Side-chain replacements in a minibinder against an Algoriphagus DUF1801 protein

The target is a DUF1801 domain-containing protein from Algoriphagus. The site spans several strands, their neighboring loops and a helical patch, mixing hydrophobic and basic side chains.

Target sequence: MQFNSDVTDFLDSLNHPMREEIDYLRNLFLQSGLGLSENIKWNGPNFMHEGLDRFTMKIHPSTKIQLILHRGAKVLNHPKNRLVEDPTKLMSWKSNDRAVLTFNNKAEIIAQSPELIRICSDWIKASNEHVSR

The binder has 64 residues and meets the site with two strands, two helices and adjoining loops.

Starting design: EEEEEEDEYEDIYVAGQRFRYRKNPTAEDVRFFLELFGDDDDDDEFWREVFKYFRRLLRRLLRQ

Computed backbone of the complex, before any changes:
Amino acid sequence: MQFNSDVTDFLDSLNHPMREEIDYLRNLFLQSGLGLSENIKWNGPNFMHEGLDRFTMKIHPSTKIQLILHRGAKVLNHPKNRLVEDPTKLMSWKSNDRAVLTFNNKAEIIAQSPELIRICSDWIKASNEHVSR
Amino acid sequence: EEEEEEDEYEDIYVAGQRFRYRKNPTAEDVRFFLELFGDDDDDDEFWREVFKYFRRLLRRLLRQ
């Protein structure tokens, strides 16, 4: 298990009404085999691959959880196409390399978990591919 | 001497609520934060006050 106590302590201090949803997502990512680690960044749980920021939870307002997919602050290139395919239209795209998934309850997260993990796996691969170029 | 950067946090209070952010952020980090979060916050007083705070911080960081 790879839960970071700093993240747990942060969440404990919030008394967030969707704490179960947040913890489900944390466990899903950390048990996924994608090589993710967690910290706190931008007032919320953040997930990194090989030290590069990739997924950030926006947990205010406390009525929903938004997972922001991105490539971190230091990306210099601009992809010509969206980084991943989204055939189920789960993602709200902000740009070709920034998108948001929104979850209103635990049942949504559970139901969408297989597709979420596919999206995140593809996101990591595409993000690394563009950095390497 | 030089220390490894650690994920040290500080708490600011915006609209009476805690907002935890990294200590000693760079202008690049603050600019990225504002770009990443700024489009989805149009009617939330908490986020409006957060963005006001960080826009001021960004100006200070760019001025030094």
């Amino acid at each position: 298990m790879q839960f970071n106590s700093d993240v747990t302590d942060f969440l404990d201090s919030l008394n967030h009404p969707m704490r179960e949803e947040i913890d489900y997502l944390r466990n899903l990512f950390l048990q996924s085999g994608l090589g993710l680690s967690e910290n706190i960044k931008w007032n919320g749980p953040n997930f990194m691959h090989e030290g590069l920021d990739r997924f950030t939870m926006k947990i205010h307002p406390s009525t929903k959880i938004q997972l922001i997919l991105h490539r971190g602050a230091k990306v210099l290139n601009h992809p010509k196409n969206r980084l991943v395919e989204d055939p189920t239209k789960l993602m709200s795209w902000k740009s070709n390399d920034r998108a948001v998934l929104t979850f209103n309850n635990k049942a949504e997260i559970i139901a969408q978990s297989p597709e979420l993990i596919r999206i995140c796996s593809d996101w990591i691969k595409a993000s690394n591919e563009h950095v390497s170029r | 001497e030089e220390e490894e950067e650690e994920d040290e946090y500080e708490d600011i209070y915006v609209a009476g609520q805690r907002f935890r952010y990294r200590k000693n952020p760079t202008a690049e980090d603050v600019r990225f934060f504002l770009e990443l979060f700024g489009d989805d916050d149009d009617d939330d007083e908490f986020w409006r006050e957060v963005f006001k705070y960080f826009r001021r911080l960004l100006r200070r960081l760019l001025r030094q």

Structures and outcomes alike are computed, so a prediction rather than an assay decides how each mutant fares.

Mutant 1 introduces p.Leu36Gln and p.Phe37Glu into the binder's first helix and is predicted to bind far worse than the starting design. Phe37 rests against target Trp42, Lys58 and Ile68, whereas Glu37 finds no lasting partner. Gln36 keeps target Ile68 but exchanges His70 and Arg98 for Lys58, and the binder shifts. Polar groups probably suit this partly hydrophobic patch poorly, though the replacements cannot be judged separately.

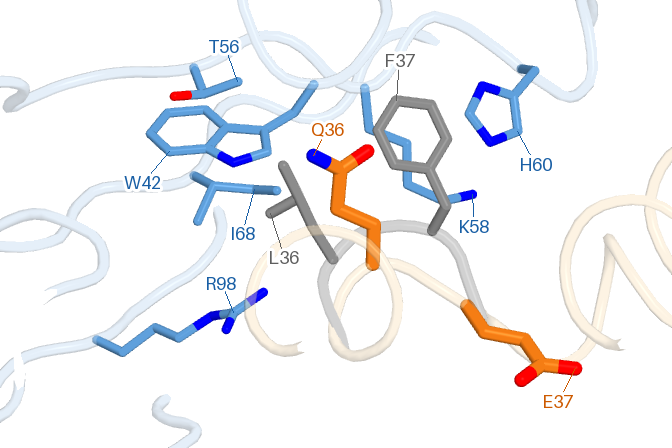
Binder p.Leu36Gln and p.Phe37Glu near target Trp42, Lys58 and Ile68, with the old binder overlaid on the new pose (old side chains gray, new orange, target residues blue). The close-ups each come from a single predicted structure, whose polar contacts are dashed; the text follows the consensus of the predictions, so the two can differ.

Mutant 2, with p.Phe19Ala and p.Phe33Ile, ranks about the same as the starting design, which stays. On the binder's second strand, Ala19 keeps target Asn43 but no longer reaches Trp42. In the first helix, Ile33 touches target Trp42 as Phe33 did. Both rings seem dispensable in this combination, perhaps helped by new packing such as binder Tyr21 against target Asn43.

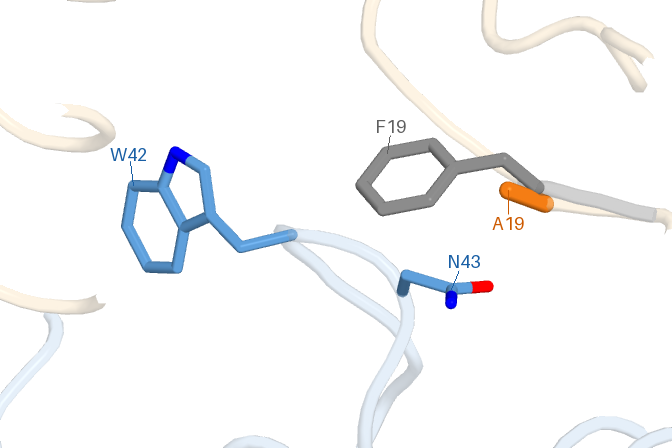
Binder p.Phe19Ala beside target Trp42 and Asn43.

Mutant 3 carries p.Arg20Tyr alone, and predicted affinity increases. Either residue at this second-strand position lies against target Phe10 and Ile40 and hydrogen bonds through its backbone to target Asn43. Binder Tyr9 also gains contact with target Lys41. The ring may fit the hydrophobic patch well in this background, but such similar contacts leave the cause open. This becomes the best design so far.

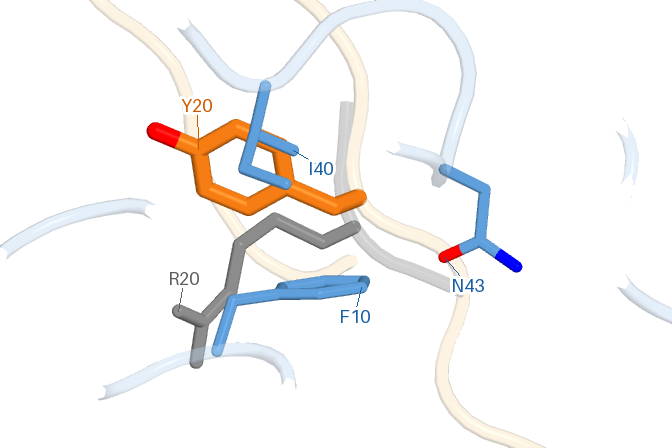
Binder p.Arg20Tyr with target Phe10, Ile40 and Asn43.

In mutant 4, p.Tyr21Leu and p.Leu36Met make the modelled interaction weaker. Leu21, on the second strand, preserves contact with target Trp42. Met36 keeps target Ile68 and His70 and adds Thr56, but gives up Trp42 and Arg98. Binder Tyr20 also loses its backbone-to-backbone hydrogen bond with target Asn43, so disturbed strand pairing may contribute. Neither replacement is kept.

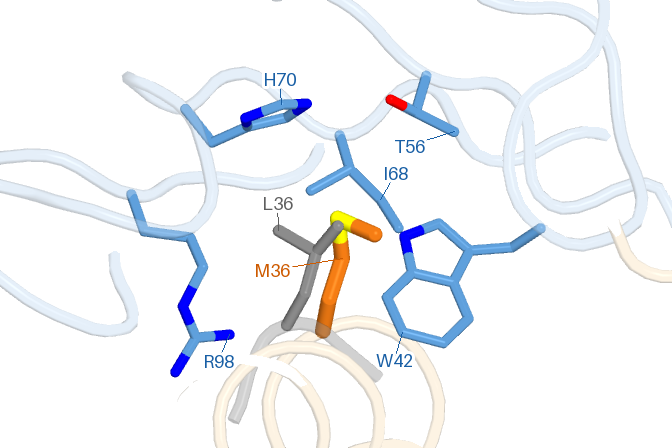
Binder p.Leu36Met among target Trp42, Thr56, Ile68, His70 and Arg98.

Mutant 5 makes the loop replacement p.Asp44Ile, and predicted binding is essentially unchanged. Asp44 only grazes target His60 and Pro61, while Ile44 settles against Pro61. Nearby salt bridges rearrange, with binder Asp40 moving from target Lys94 to Lys58. The acidic loop appears able to swap partners for little net effect, and Asp44 stays.

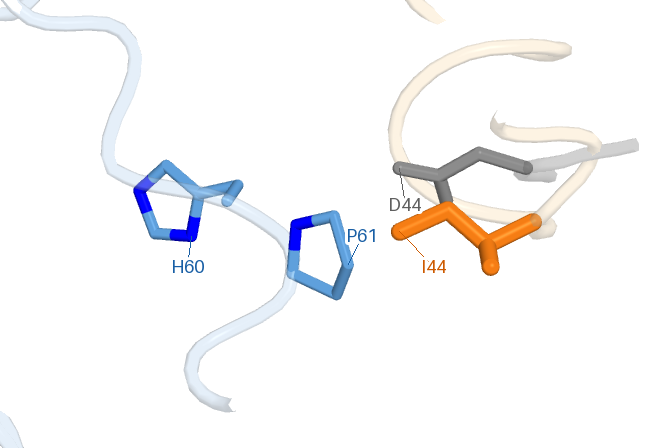
Binder p.Asp44Ile next to target His60 and Pro61.

Mutant 6 pairs p.Phe32Tyr with p.Leu36Trp in the first helix and is disfavored by the calculation. Tyr32 retains the old packing and adds hydrogen bonds to target His70 and the Gly72 backbone. Trp36 keeps the leucine's partners and also reaches target Thr56, while binder Asp40 loses its salt bridge to target Lys94. Crowding or the cost of burying a hydroxyl might outweigh the added contacts. The pair is dropped.

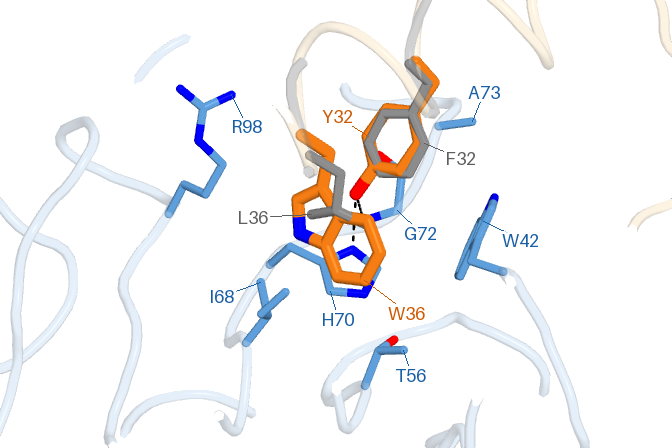
Binder p.Phe32Tyr and p.Leu36Trp with target Trp42, Thr56, His70, Gly72 and Arg98.

Mutant 7 combines p.Phe19Ala with p.Asp40Tyr and ranks worse than the best design so far. In the binder's loop, Tyr40 trades a salt bridge with target Lys94 for packing against Lys58, Gln66, Lys94 and Val100. The binder moves, Ala19 has no stable contact, and Tyr20 loses its backbone pairing with target Asn43. Since Ala19 is tolerated in mutant 2, suspicion falls on Tyr40, although the backgrounds differ.

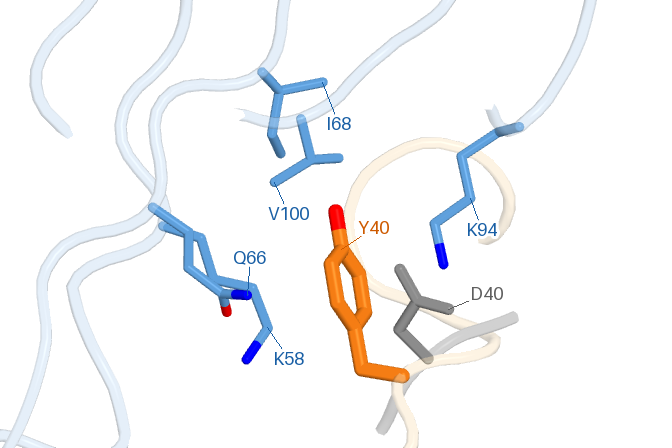
Binder p.Asp40Tyr among target Lys58, Gln66, Lys94 and Val100.

Mutant 8, carrying p.Leu36Ala and p.Phe37Trp, is predicted to bind better. Trp37 covers target Trp42, Lys58 and Ile68 as the phenylalanine did, extends to Thr56, and hydrogen bonds through its backbone to Lys58. Ala36 gives up most of the leucine's packing. Plausibly the small residue leaves room for its larger neighbor against the target's strands, but neither is tested alone. Both join Tyr20 in the best design so far.

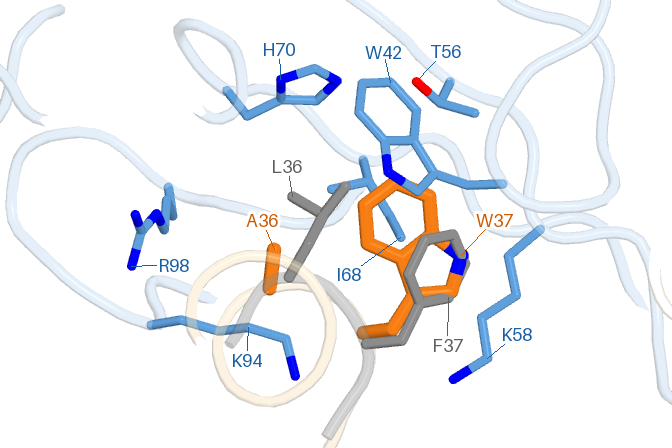
Binder p.Leu36Ala and p.Phe37Trp facing target Trp42, Thr56, Lys58, Ile68 and Arg98.

With p.Glu35Trp and p.Asp41Leu in mutant 9, predicted affinity decreases. Glu35, in the first helix, forms a salt bridge with target Arg98, whereas Trp35 simply leans on it. Loop position 41 has no persistent contact in either form, and binder Glu28 lets go of target Val75. Losing the charge pair is a reasonable explanation, though not an isolated one. Both acidic residues stay.

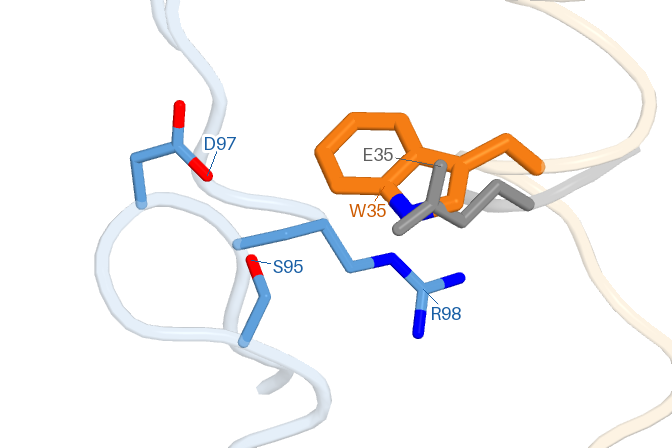
Binder p.Glu35Trp near target Ser95, Asp97 and Arg98.

Mutant 10 brings p.Tyr20Arg and p.Glu28Asp and ranks about level with the best design so far, which is retained. Arg20 preserves the backbone bonds to target Asn43 and touches Phe10 as well as Ile40. In the first helix, the shorter Asp28 still meets target Val75 but loses the hydrogen bond to its backbone and the contact with Lys74. Tyrosine's earlier advantage is not evident in this combination.

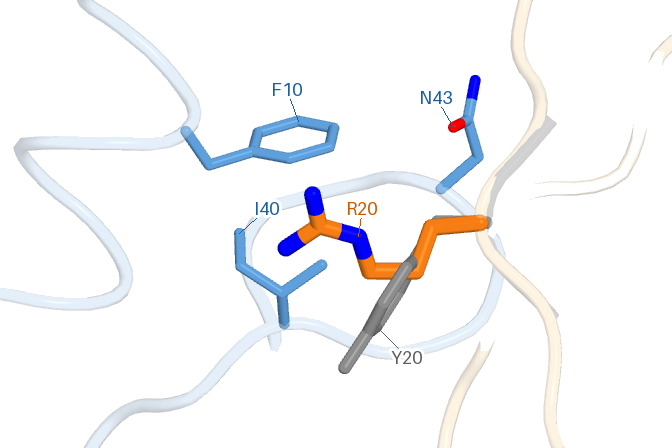
Binder p.Tyr20Arg alongside target Phe10, Ile40 and Asn43.

For mutant 11, p.Ala15Gly and p.Glu28Asp leave the modelled interaction about as strong as before. Binder loop position 15 does not engage the target with either residue, and Asp28 again keeps only its packing with target Val75. Together with mutant 10, this suggests that the hydrogen bond from Glu28 is worth little. Neither replacement is adopted here.

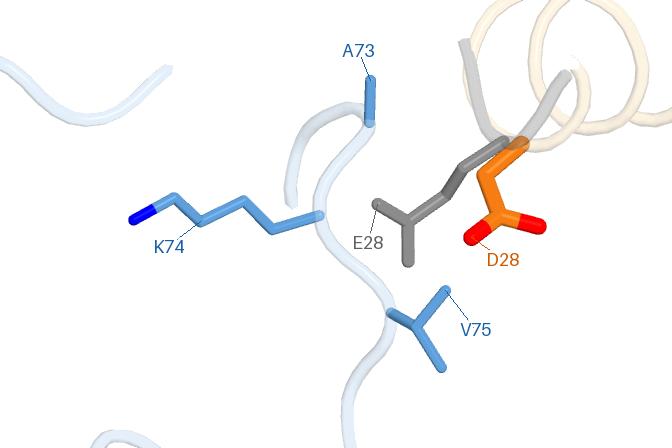
Binder p.Glu28Asp beside target Ala73, Lys74 and Val75.

Mutant 12 contains p.Phe19Pro and p.Trp47Phe and is strongly disfavored by the calculation. Beforehand, Phe19 touches target Asn43, while Trp47 in the second helix lies against target Lys58 and His60 and hydrogen bonds to the His60 backbone. The mutant cannot be placed reliably, so its contacts are unknown. Proline lacks the backbone NH used in strand pairing and phenylalanine lacks the indole NH, so either could be responsible.

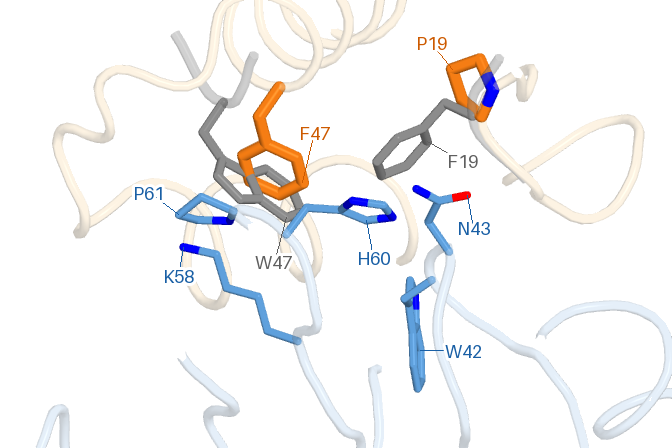
Binder p.Phe19Pro and p.Trp47Phe with target Trp42, Asn43, Lys58 and His60.

Mutant 13 combines p.Tyr20His, p.Phe32Arg, p.Trp37Phe and p.Asp44Tyr, and it ranks far worse. No trustworthy arrangement of the complex emerges. In the best design so far, Phe32 sits against target Trp42, His70, Gly72, Ala73 and Arg98, and Trp37 covers the adjoining strands. A positive charge near target Arg98 could be costly, but the simultaneous replacements prevent assigning blame.

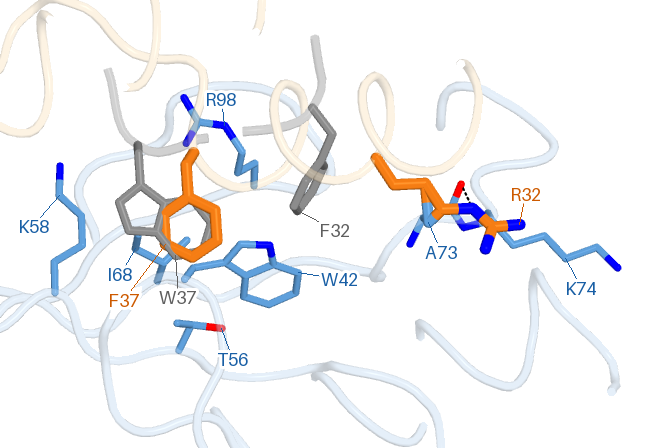
Binder p.Trp37Phe and p.Phe32Arg near target Trp42, Lys58, Ile68, Ala73 and Arg98.

Mutant 14 combines p.Glu1Gln, p.Val14Ala, p.Tyr20Arg and p.Glu28Asp, and the modelled interaction gets stronger. Binder positions 1, at the terminus, and 14, in the first strand, have no lasting target contact before or after. Arg20 touches target Phe10 in place of Ile40, and Asp28 leaves Lys74 and Val75 to skim Ala73. Binder Tyr9, Arg18 and Phe19 gain packing with target Ile40, Phe10 and Trp42, respectively. Because the changes at 20 and 28 are neutral together in mutant 10, Gln1 or Ala14 may act indirectly, perhaps by adjusting the strands. All four are carried forward.

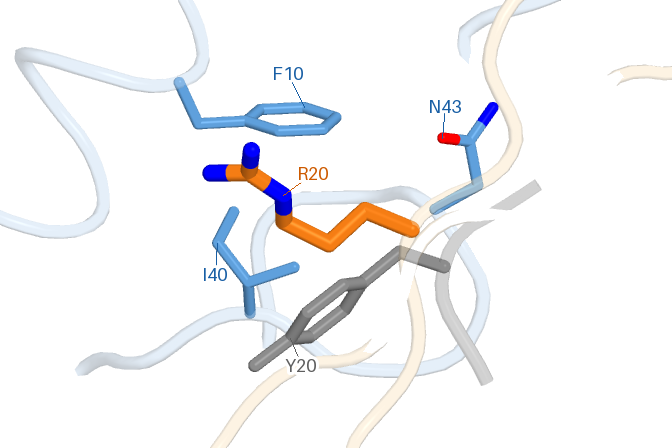
Binder p.Tyr20Arg shown with target Phe10, Ile40 and Asn43.

Mutant 15, with the loop replacements p.Glu4Asp and p.Asp43Pro, is favored by the calculation. Neither position holds a target contact in either form, though binder Asp40 switches its salt bridge from target Lys94 to Lys58. Proline might restrain the loop ahead of the second helix, but the contacts do not explain the gain. This is now the best design so far.

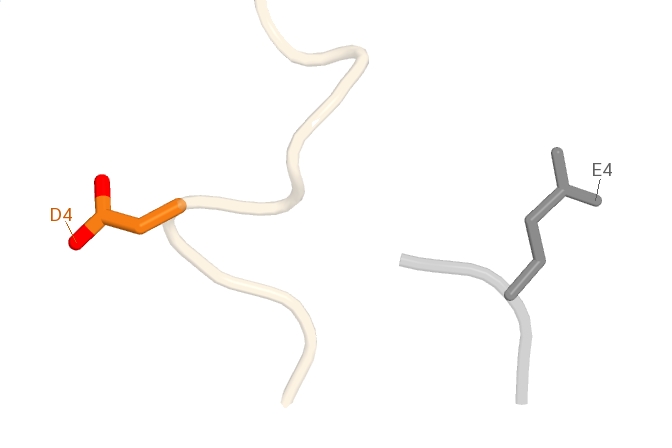
Binder p.Glu4Asp, with the old binder overlaid on the new pose and no target residue near enough to draw.

In mutant 16, p.Phe19Leu and p.Asp40Glu sharply decrease predicted affinity. The replaced Phe19 lies against target Trp42 and Asn43, and Asp40 pairs with target Lys58. Leucine preserves hydrophobicity and glutamate preserves charge, yet the prediction finds no dependable binding mode. Shape and reach may matter here beyond chemical class. Both replacements are discarded.

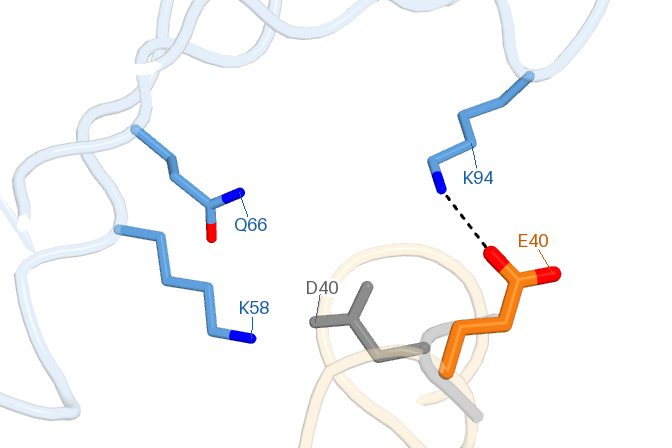
Binder p.Asp40Glu near target Lys58, Gln66 and Lys94.

Mutant 17 carries p.Arg18Thr and p.Phe46Glu and is predicted to bind much worse. From the second strand, Arg18 lies along target Phe10 and hydrogen bonds to its backbone and to Ser13, whereas Thr18 merely brushes target Asn43. In the second helix, Glu46 loses the ring's contact with target His60. The binder shifts, probably because it loses support on both sides of the site.

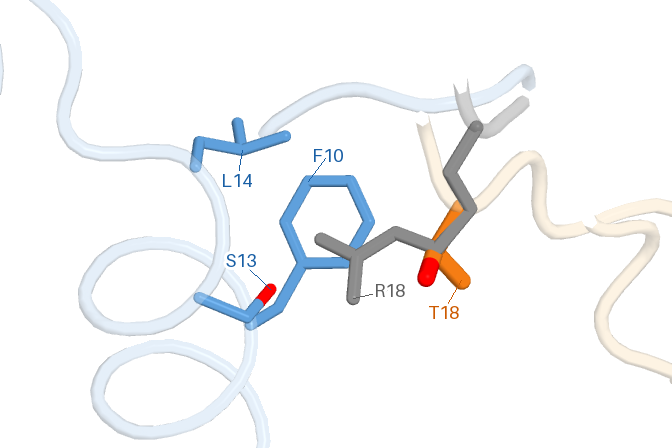
Binder p.Arg18Thr with target Phe10, Ser13 and Leu14.

Mutant 18 has only p.Trp47Asn, and the modelled interaction gets far weaker. Asn47 still hydrogen bonds to the backbone of target His60, but the packing against Lys58 and His60 disappears. Binder Arg18 also loses its hydrogen bond to target Phe10. This isolated replacement suggests that the broad indole surface matters and that the hydrogen bond alone cannot stand in for it.

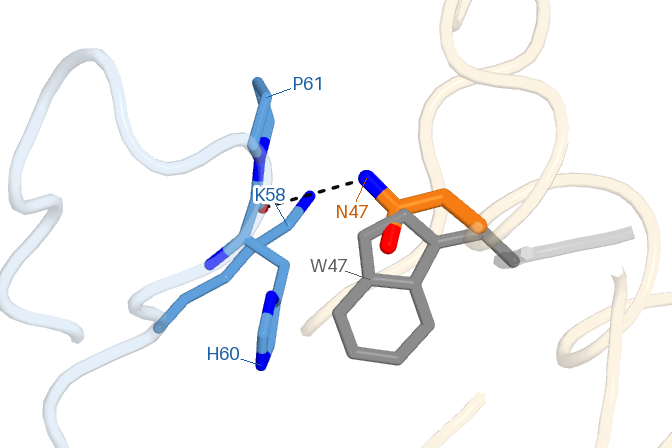
Binder p.Trp47Asn beside target Lys58, His60 and Pro61.

Mutant 19 places p.Gln17Arg and p.Phe19Leu on the second strand and ranks far worse. Gln17 hardly reaches target His60, while Phe19 contacts target Trp42 and Asn43. The mutant's position is too uncertain to read new contacts. Leu19 is shared with mutant 16, which makes it a suspect, but the tolerance of alanine in mutant 2 argues against a strict need for the ring.

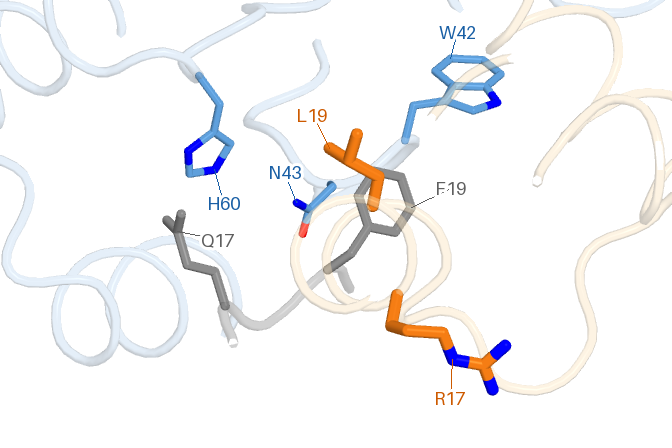
Binder p.Gln17Arg and p.Phe19Leu near target Trp42, Asn43 and His60.

The overall best is mutant 15, which ranks far better than the start and has a confidently predicted interface. It carries p.Glu1Gln, p.Glu4Asp, p.Val14Ala, p.Glu28Asp, p.Leu36Ala, p.Phe37Trp and p.Asp43Pro, with position 20 back at arginine.

Final design: QEEDEEDEYEDIYAAGQRFRYRKNPTADDVRFFLEAWGDDDDPDEFWREVFKYFRRLLRRLLRQ

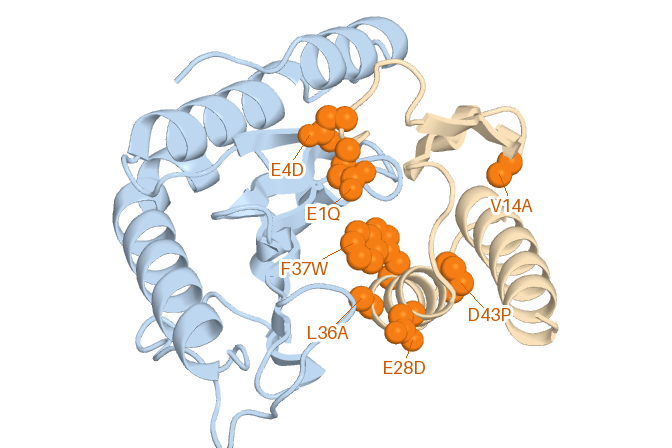
The whole final complex, with the target pale blue, the binder pale orange and side chains that differ from the start as orange spheres.

The predictions favor a binder that surrounds target Trp42 with aromatic side chains, here Phe19, Tyr21, Phe33, Trp37 and Phe54, while binder Phe32 covers target His70, Gly72 and Ala73. In the first helix, the favored combination is a small Ala36 beside a large Trp37. The clearest single preference is for tryptophan at binder position 47, against target Lys58 and His60, with Phe46 alongside.

Along the binder's strands, the favored designs keep the backbone of position 20 bonded to target Asn43, with either arginine or tyrosine there. A long Arg18 reaches target Phe10 and Ser13, and Tyr9 meets target Ile40. Acidic residues complement the basic edge of the site, with binder Glu35 and Asp39 pairing with target Arg98, and Asp40 with target Lys58.

The calculations argue against a small polar residue at binder position 47. Less directly, since these come in combinations, they disfavor charges in place of the rings at 32, 37 and 46, proline or leucine at 19, threonine at 18, glutamine, methionine or tryptophan at 36, and aromatics in place of the acids at 35 and 40. Overall, they favor preserving aromatic packing, strand pairing and complementary charge together over simply adding contacts.